The target is a lipase from Myxococcota, and the sequence used may cover only one of its domains. The site combines a largely hydrophobic stretch of strand with the surrounding helices and loops.

Target sequence: MRPAASTAPEPSTWSPNDGRASIERLAGQLDAAVEAALAGAPGGAVDVVGFSMGALVTRYYIQRGRGRARVRRFVSISGPHRGTLNAMWLPHEGVRQMRPDSPLLRDLAADPDPWGPVEVHVLYTPFDVMIVPARSSELPGARTTRAVPVALHRWMLSDRRVLDAVAELLER

Starting design, an 84-residue minibinder: MIKKENLEKAKEVLKKYGIVQVFYSPSGPWAFLMFIPKDMKPEELLFDGFILIIKYDENKKPSKEEIKKALEKAFEEYKKKIEK

Here is the predicted structure of the unmutated complex.
């Protein structure tokens, strides 16, 4: 048996799409990297900061992959967790999965205990025009949720208030 | 305990799937591994990748300022990679 990330073939094999950059496939890549990083450290954990689509990938990894047992702290920045109307115009599978009420998002929303022991924090901008509505970035069960009034979606990654907030969360 | 060689293994795993860069905290035990999937073209990068944060020495704790500088550097490099 291979010790690689492919050791969990059944949970994702009936749901993966052949499209490029599906949420499930990206989560598999995250899983493989985390397993490689933790190979010599049983009981070790990682922190993950996910931005936008990367936040949803991380959410999927936690809820449907091994992430509950591997992630200590997840910081979600402007993730499309309840979808975005802007995903309606692009055909690629990972983007289609970010449409409101997509099968992927319905599956994740149905989980009554999504995080287990994982500490989850949310940052988003109420002025977001890529994630529409902006509150789609909220997550149930998040320990903290902070709206930061940043004018543009990608400016979340350079706003000093966002950088300060994330650094504070990771320091603890 | 996670070691730097494990971080390099994680980097090698992701390199076959896309662009990977690792940023080590100057004085602390944290590394920031940035990943941009190669399967996503610029017009498909409407919604970005992820940054994996690996703490490789549980006995060291970087200051908030050290973490902030590392984050700022990682985010700037990420934005450069996705800009046209």
């Amino acid at each position: 048996m291979r010790p690689a990330a492919s050791t969990a073939p059944e949970p994702s094999t009936w749901s993966p799409n052949d499209g490029r950059a599906s949420i499930e496939r990206l989560a598999g890549q995250l899983d493989a990297a985390v397993e490689a990083a933790l190979a010599g450290a049983p009981g070790g954990a990682v922190d993950v900061v996910g931005f936008s689509m990367g936040a949803l990938v991380t959410r999927y990894y936690i809820q449907r992959g091994r992430g509950r047992a591997r992630v200590r702290r997840f910081v979600s920045i402007s993730g499309p967790h309840r979808g975005t109307l802007n995903a309606m115009w692009l055909p690629h599978e990972g983007v289609r999965q970010m449409r409101p009420d997509s099968p992927l998002l319905r599956d994740l929303a149905a989980d009554p205990d999504p995080w287990g022991p994982v500490e989850v924090h949310v940052l988003y901008t109420p002025f977001d025009v890529m994630i529409v509505p902006a509150r789609s970035s909220e997550l149930p069960g998040a320990r903290t949720t902070r709206a930061v009034p940043v004018a543009l979606h990608r400016w979340m990654l350079s706003d000093r208030r966002v950088l300060d907030a994330v650094a504070e969360l990771l320091e603890r | 305990m996670i070691k730097k060689e494990n971080l390099e293994k994680a980097k090698e795993v992701l390199k076959k799937y896309g662009i990977v860069q690792v940023f080590y905290s100057p004085s602390g035990p944290w590394a920031f591994l940035m990943f941009i999937p190669k399967d996503m073209k610029p017009e498909e990068l409407l919604f970005d990748g992820f940054i994996l944060i690996i703490k490789y020495d549980e006995n060291k704790k970087p200051s908030k300022e050290e973490i902030k500088k590392a984050l700022e550097k990682a985010f700037e490099e990420y934005k450069k990679k996705i800009e046209k």

All structures and binding outcomes here are predictions, with no affinity measurements behind them. Each variant is built from the baseline, the best design up to that point, and compared with it.

## Variant 1: position 40

Met40→Leu is predicted to boost binding and is carried forward. In this binder loop, methionine touches target Met53, while leucine also reaches target Leu26. The branched side chain may fit this hydrophobic patch better, although contacts near the binder's first helix also change.

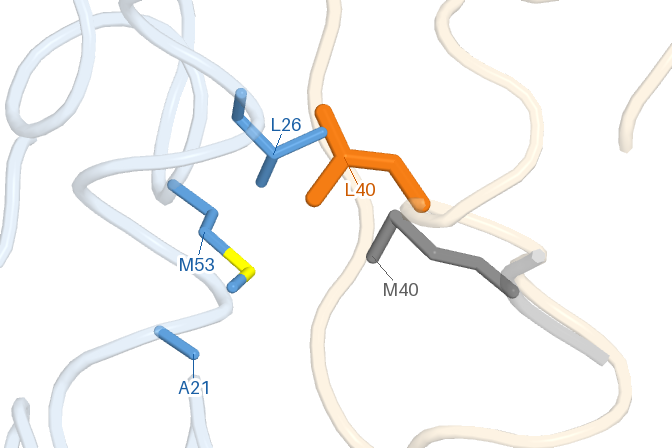
Met40→Leu beside target Leu26 and Met53, with the old side chain gray, the new one orange and target residues blue. In every panel, a dashed line is a polar contact in that particular model; the discussion ignores those that don't recur across predictions.

## Variant 2: positions 54 and 67

With Ile54→Lys and Ile67→Met, predicted affinity decreases, so the baseline stands. On the binder's third strand, lysine keeps the backbone hydrogen bond to target Asp47 but loses isoleucine's packing against Asp47 and Leu170. Met67, in the binder's second helix, gives up target Glu171, and the pose shifts. Either loss could matter.

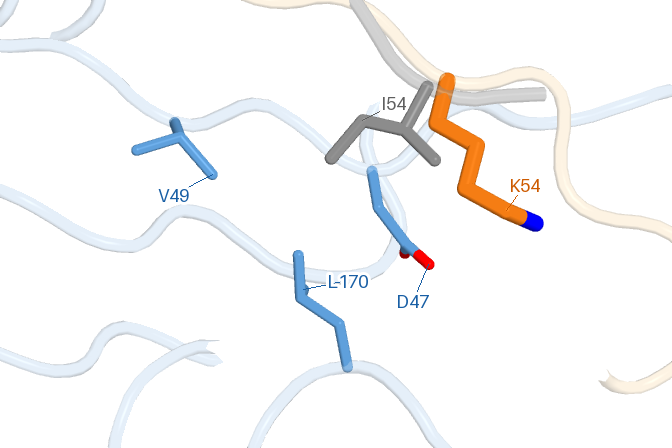
Ile54→Lys with target Asp47, Val49 and Leu170.

## Variant 3: positions 51 and 79

Ile51→Ala and Lys79→Leu improve the modelled interface, and both enter the baseline. On the third strand, alanine retains target Leu30 but no longer reaches Gly54 or Val57. In the second helix, position 79 trades a hydrogen bond to target Ser158 for hydrophobic contact with Leu157. The binder repositions, and its Phe75 meets target Ile77. This comparison cannot separate the two edits.

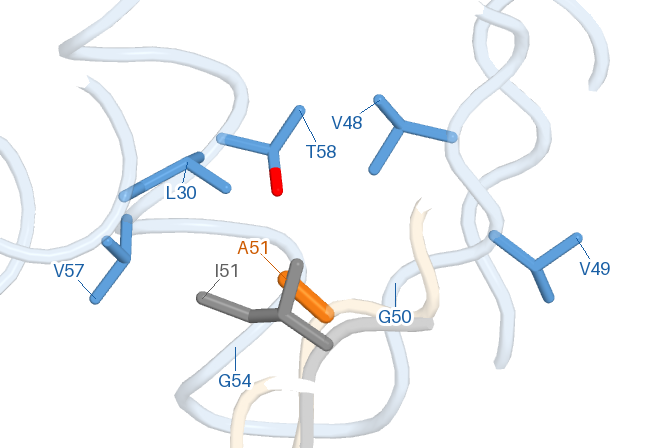
Ile51→Ala among target Leu30, Gly54 and Val57.

## Variant 4: position 51

Reverting Ala51→Ile alone lowers predicted affinity, so alanine stays. Isoleucine regains target Gly54 and Val57, but the pose moves and binder Phe75 leaves target Ile77. In this background, filling more space locally may compromise the fit elsewhere.

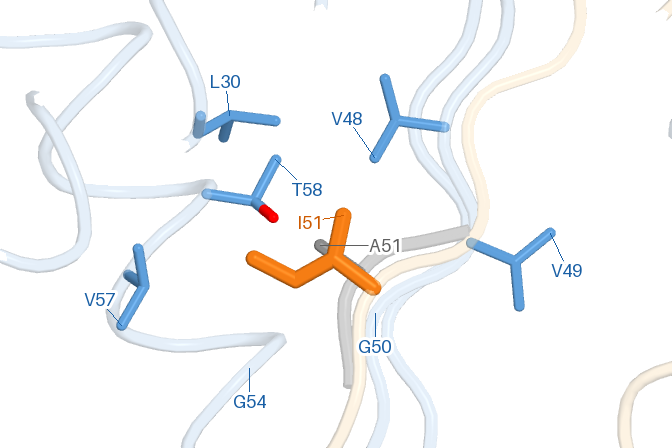
Ala51→Ile facing target Leu30, Gly54 and Val57.

## Variant 5: positions 14, 44, 49 and 68

Together, Leu14→Ala, Glu44→Asp, Gly49→Phe and Lys68→Glu are predicted to diminish binding and are dropped. Ala14, in the first helix, loses target Ala32 and Ala33, while the shorter loop residue Asp44 only grazes target His92. Phe49 adds packing from the third strand to target Leu26, Gly54 and Val57.

In the second helix, Glu68 gains a salt bridge to target Arg160 but puts a negative charge beside Asp164, lysine's former partner. Repulsion is plausible, though several edits and a shifted pose obscure the cause.

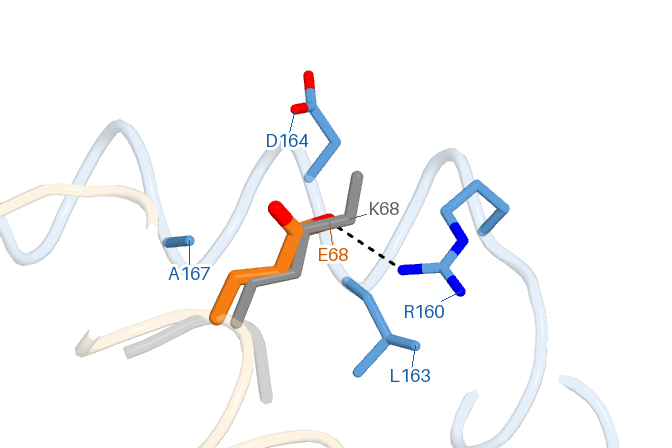
Lys68→Glu near target Arg160, Asp164 and Ala167.

## Variant 6: position 79

When Leu79→Lys is made alone, the modelled interface deteriorates, and leucine is retained. Lysine touches target Leu157 and restores the Ser158 hydrogen bond. However, the binder shifts, losing the salt bridge from its Lys64 to target Asp164 and the contact from its Phe75 to target Ile77. Leucine appears to seat this helix better.

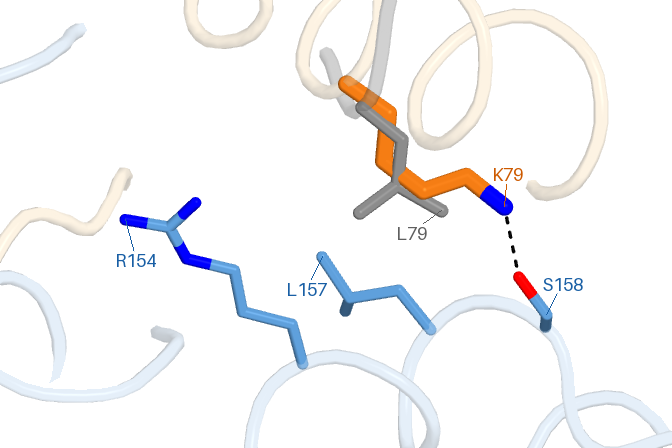
Leu79→Lys beside target Arg154, Leu157 and Ser158.

## Variant 7: position 52

Leu52→Tyr decreases predicted affinity and is not kept. Either residue pairs the third strand's backbone with target Val49. With tyrosine the pose changes, and binder Tyr56 loses its hydrogen bond and packing with target Asp47 while gaining a backbone bond to Ala45. The larger ring may disturb how the strand lies.

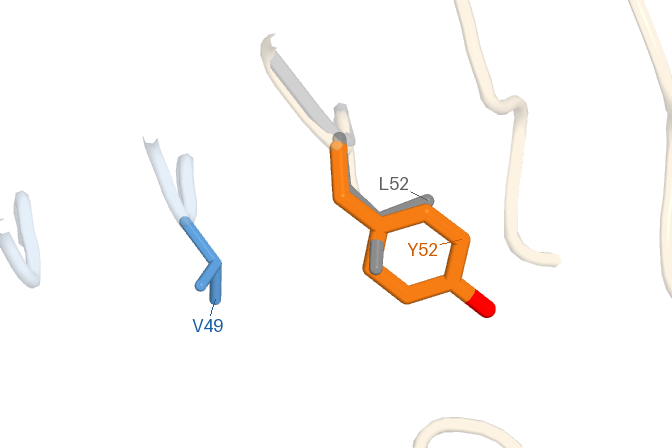
Leu52→Tyr next to target Val49.

## Variant 8: positions 17, 50, 51 and 54

With Tyr17→His, Phe50→Asn, Ala51→Ser and Ile54→Tyr, the modelled interface deteriorates severely, and the baseline holds. No reliable pose emerges, so new contacts cannot be described. In the baseline, binder Tyr17 meets target Gln29 and Ala32, while the three strand positions cover target Phe51, Leu157, Leu30 and Leu170. Making that strand more polar probably suits this surface poorly, but no edit is isolated.

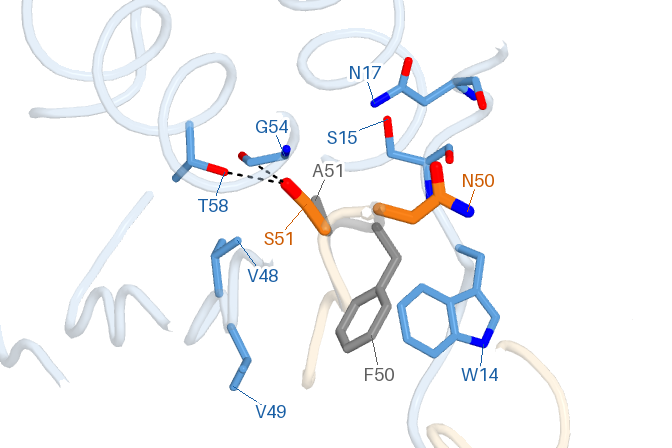
Phe50→Asn and Ala51→Ser with target residues including Trp14, Val48, Val49 and Gly54.

## Variant 9: positions 17, 21, 51 and 63

Combining Tyr17→Val, Gln21→Lys, Ala51→Ile and Ser63→Asp increases predicted affinity, and all four are adopted. Val17, in the first helix, stays against target Gln29 and Ala32 without tyrosine's backbone hydrogen bond. Ile51 again reaches target Gly54 and Val57. Neither Lys21 in the first strand nor Asp63 in a loop holds a steady target contact.

Elsewhere, binder loops gain target Arg20 and Leu90, while binder Lys64 loses its salt bridge. Since Ala51→Ile alone is unfavorable in variant 4, its companions may either outweigh it or change how it fits.

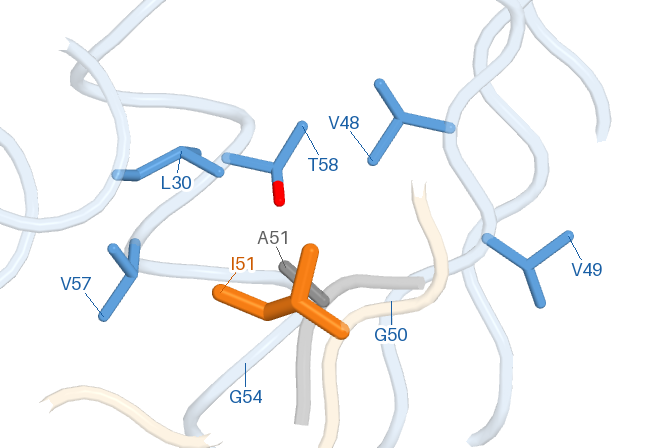
Ala51→Ile surrounded by target Leu30, Gly54 and Val57.

## Variant 10: position 71

Leu71→Phe is predicted to diminish binding sharply and is discarded. Leucine in the second helix rests against target Val166, Ala167 and Leu170. Of these, phenylalanine keeps only Val166, reaching Leu157 and Leu163 instead. The pose shifts and even the binder's first helix loses contacts, suggesting that the ring is too bulky for this seat.

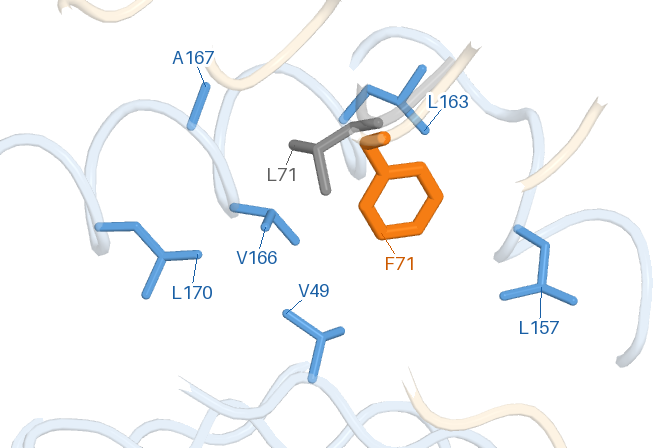
Leu71→Phe among target Leu157, Leu163, Val166, Ala167 and Leu170.

## Variant 11: position 52

After Leu52→Asn, predicted affinity decreases, so leucine remains. Backbone pairing with target Val49 survives, though binder Leu46 loses target Leu90. The contacts explain little, but asparagine's polarity and low preference for strands may contribute.

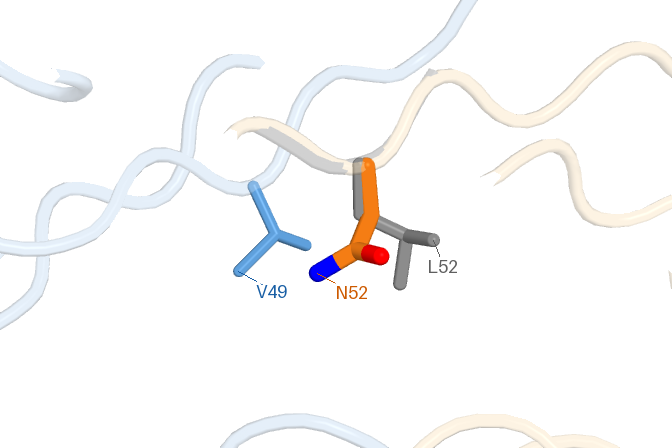
Leu52→Asn alongside target Val49.

## Variant 12: position 29

Pro29→Lys is predicted to boost binding and joins the baseline. Neither residue steadily touches the target from this loop, but binder Lys64 recovers its salt bridge to target Asp164. The benefit is presumably indirect, perhaps through loop flexibility or charge.

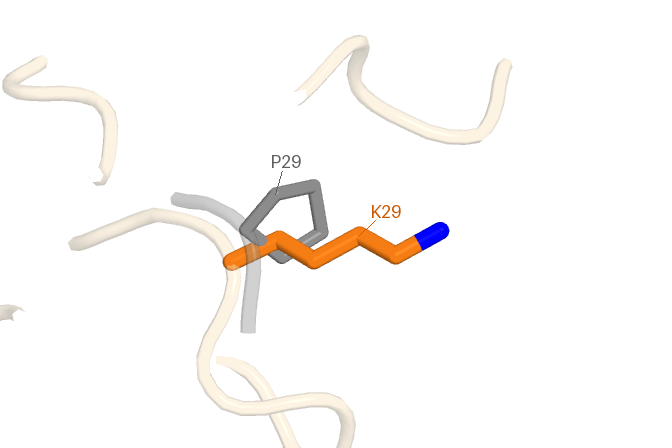
Pro29→Lys, with no target residue near enough to show.

## Variant 13: positions 62 and 75

Pro62→Val with Phe75→Tyr brings a large decrease in predicted affinity, and neither is kept. Loop position 62 exchanges packing against target Glu171 for a backbone hydrogen bond with Arg172. In the second helix, Tyr75 keeps target Leu157 but loses Leu163, and the binder's Lys64 salt bridge disappears. A hydroxyl in a hydrophobic patch or the loss of proline's rigidity could be responsible.

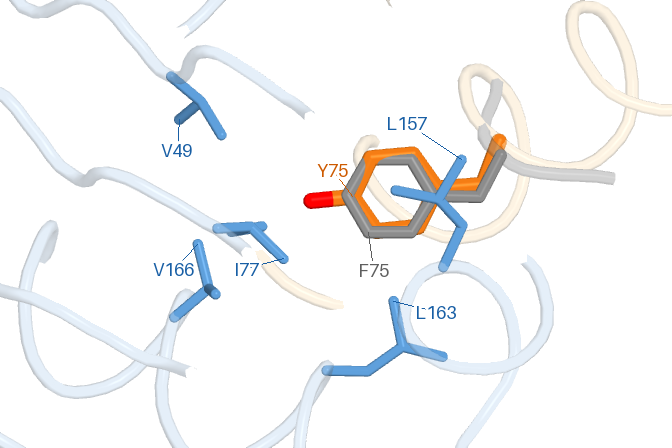
Phe75→Tyr near target Ile77, Leu157 and Leu163.

## Variant 14: position 52

Under Leu52→Phe the modelled interface deteriorates, leaving the baseline unchanged. Backbone bonding and packing with target Val49 persist, while binder Lys55 loses target Leu38. Tyrosine, asparagine and phenylalanine all trail leucine, which suggests a preference for its aliphatic shape that the direct contacts do not reveal.

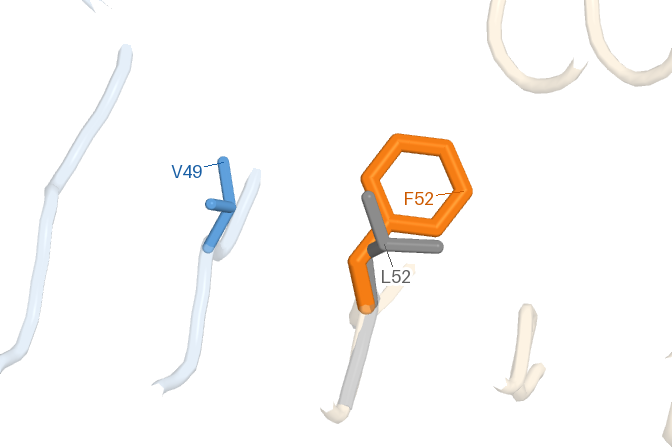
Leu52→Phe beside target Val49.

## Variant 15: positions 10 and 79

Ala10→His and Leu79→Arg are predicted to diminish binding and are set aside. In the first helix, histidine loses alanine's fit against target Ala33 and Ala37. Arginine merely brushes target Leu157 and Ser158, whereas leucine lies against Arg154 and Leu157. Both edits replace compact nonpolar groups with larger polar ones, and either may be costly.

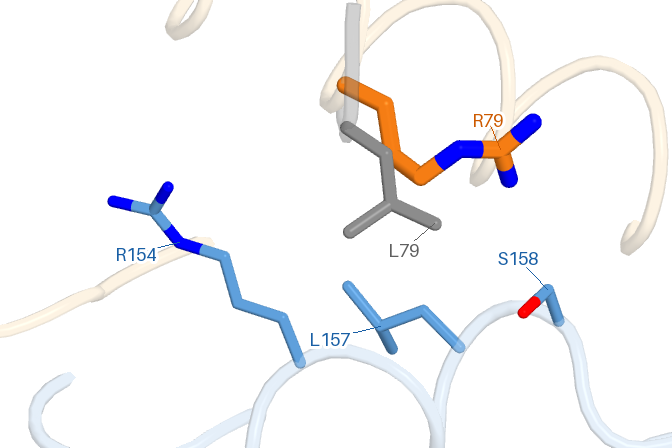
Leu79→Arg with target Arg154, Leu157 and Ser158.

## Variant 16: positions 10, 44, 47 and 48

With Ala10→Ile, Glu44→Asp, Phe47→Glu and Asp48→Leu, predicted affinity decreases steeply, and none is retained. Ile10 meets target Ala36 in place of Ala33 and Ala37, and binder Asp44 loses target His92.

The binder's loop residue Phe47 occupies a pocket formed by target Thr84, Asn86, Ala87, Val95, Met98 and Met130. Glutamate leaves it to form a salt bridge with target Arg154. Binder Leu48 keeps the backbone bond to target Met53 but loses aspartate's links to Ser52 and Arg154. Emptying the pocket is a likely cost, though it is not tested alone.

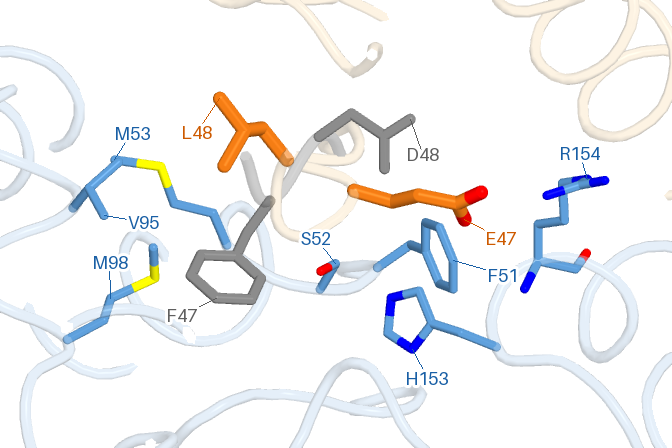
Phe47→Glu and Asp48→Leu near target Met53, Val95, Met98 and Arg154.

## Variant 17: position 15

Lys15→Glu leaves predicted affinity about the same and is not adopted. Neither side chain engages the target steadily from the first helix, which may explain why charge reversal is tolerated. Binder Lys55 loses target Leu38 here too, so that loss alone is unlikely to explain earlier declines.

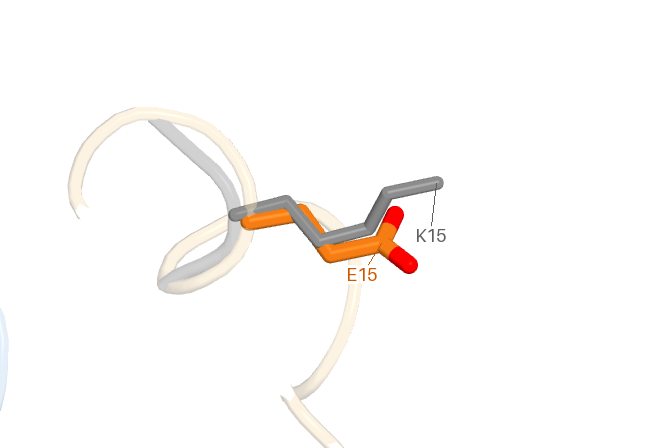
Lys15→Glu, with no target residue within drawing range.

## Variant 18: position 61

With Lys61→Glu, the modelled interface is about as good as before, and the baseline stays. This loop lysine only skims target Glu171 and Arg172, and glutamate makes no lasting contact. Binder Lys64 loses its salt bridge to target Asp164 without evident cost, suggesting that this bridge is not decisive.

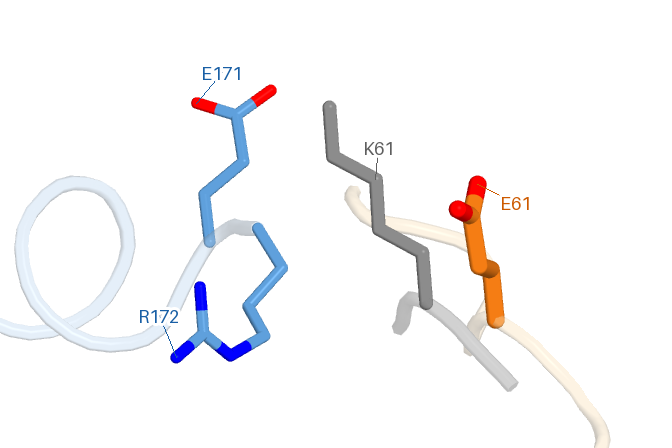
Lys61→Glu near target Glu171 and Arg172.

## The resulting design

The best design is variant 12, whose predicted binding is far better than that of the start. It carries Tyr17→Val, Gln21→Lys, Pro29→Lys, Met40→Leu, Ser63→Asp and Lys79→Leu, with position 51 back at isoleucine.

Final sequence: MIKKENLEKAKEVLKKVGIVKVFYSPSGKWAFLMFIPKDLKPEELLFDGFILIIKYDENKKPDKEEIKKALEKAFEEYLKKIEK

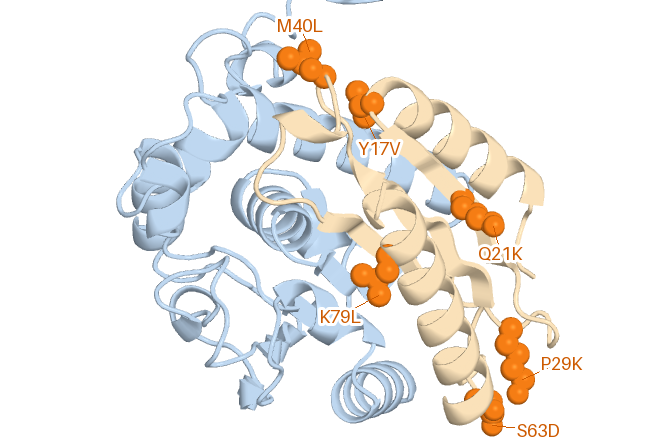
The final complex, with the target pale blue, the binder pale orange and side chains that differ from the start as orange spheres.

## What this target wants

The predictions favor a hydrophobic binder strand whose Phe50, Leu52 and Ile54 pair through the backbone with target Phe51, Val49 and Asp47. Leucine is preferred at binder position 52, while the choice of alanine or isoleucine at 51 may depend on context. Along the second helix, binder Leu71, Phe75 and Leu79 cover the nonpolar face running from target Leu157 to Leu170, and binder Lys68 complements target Asp164.

In the binder's loops, the models favor leucine at 40 and, away from the interface, lysine over proline at 29. They also point to pocket-filling Phe47, Asp48 opposite target Arg154, and nonpolar Ala10 and Leu14 on the first helix. Support for those four, as for positions 50, 54, 68 and 75, comes only from contacts and combined edits.

The predictions argue against aromatic rings at 52 and 71 and against lysine at 79. More tentatively, they discourage polar or charged replacements in the hydrophobic strand or the pocket, even when these offer a new hydrogen bond or salt bridge.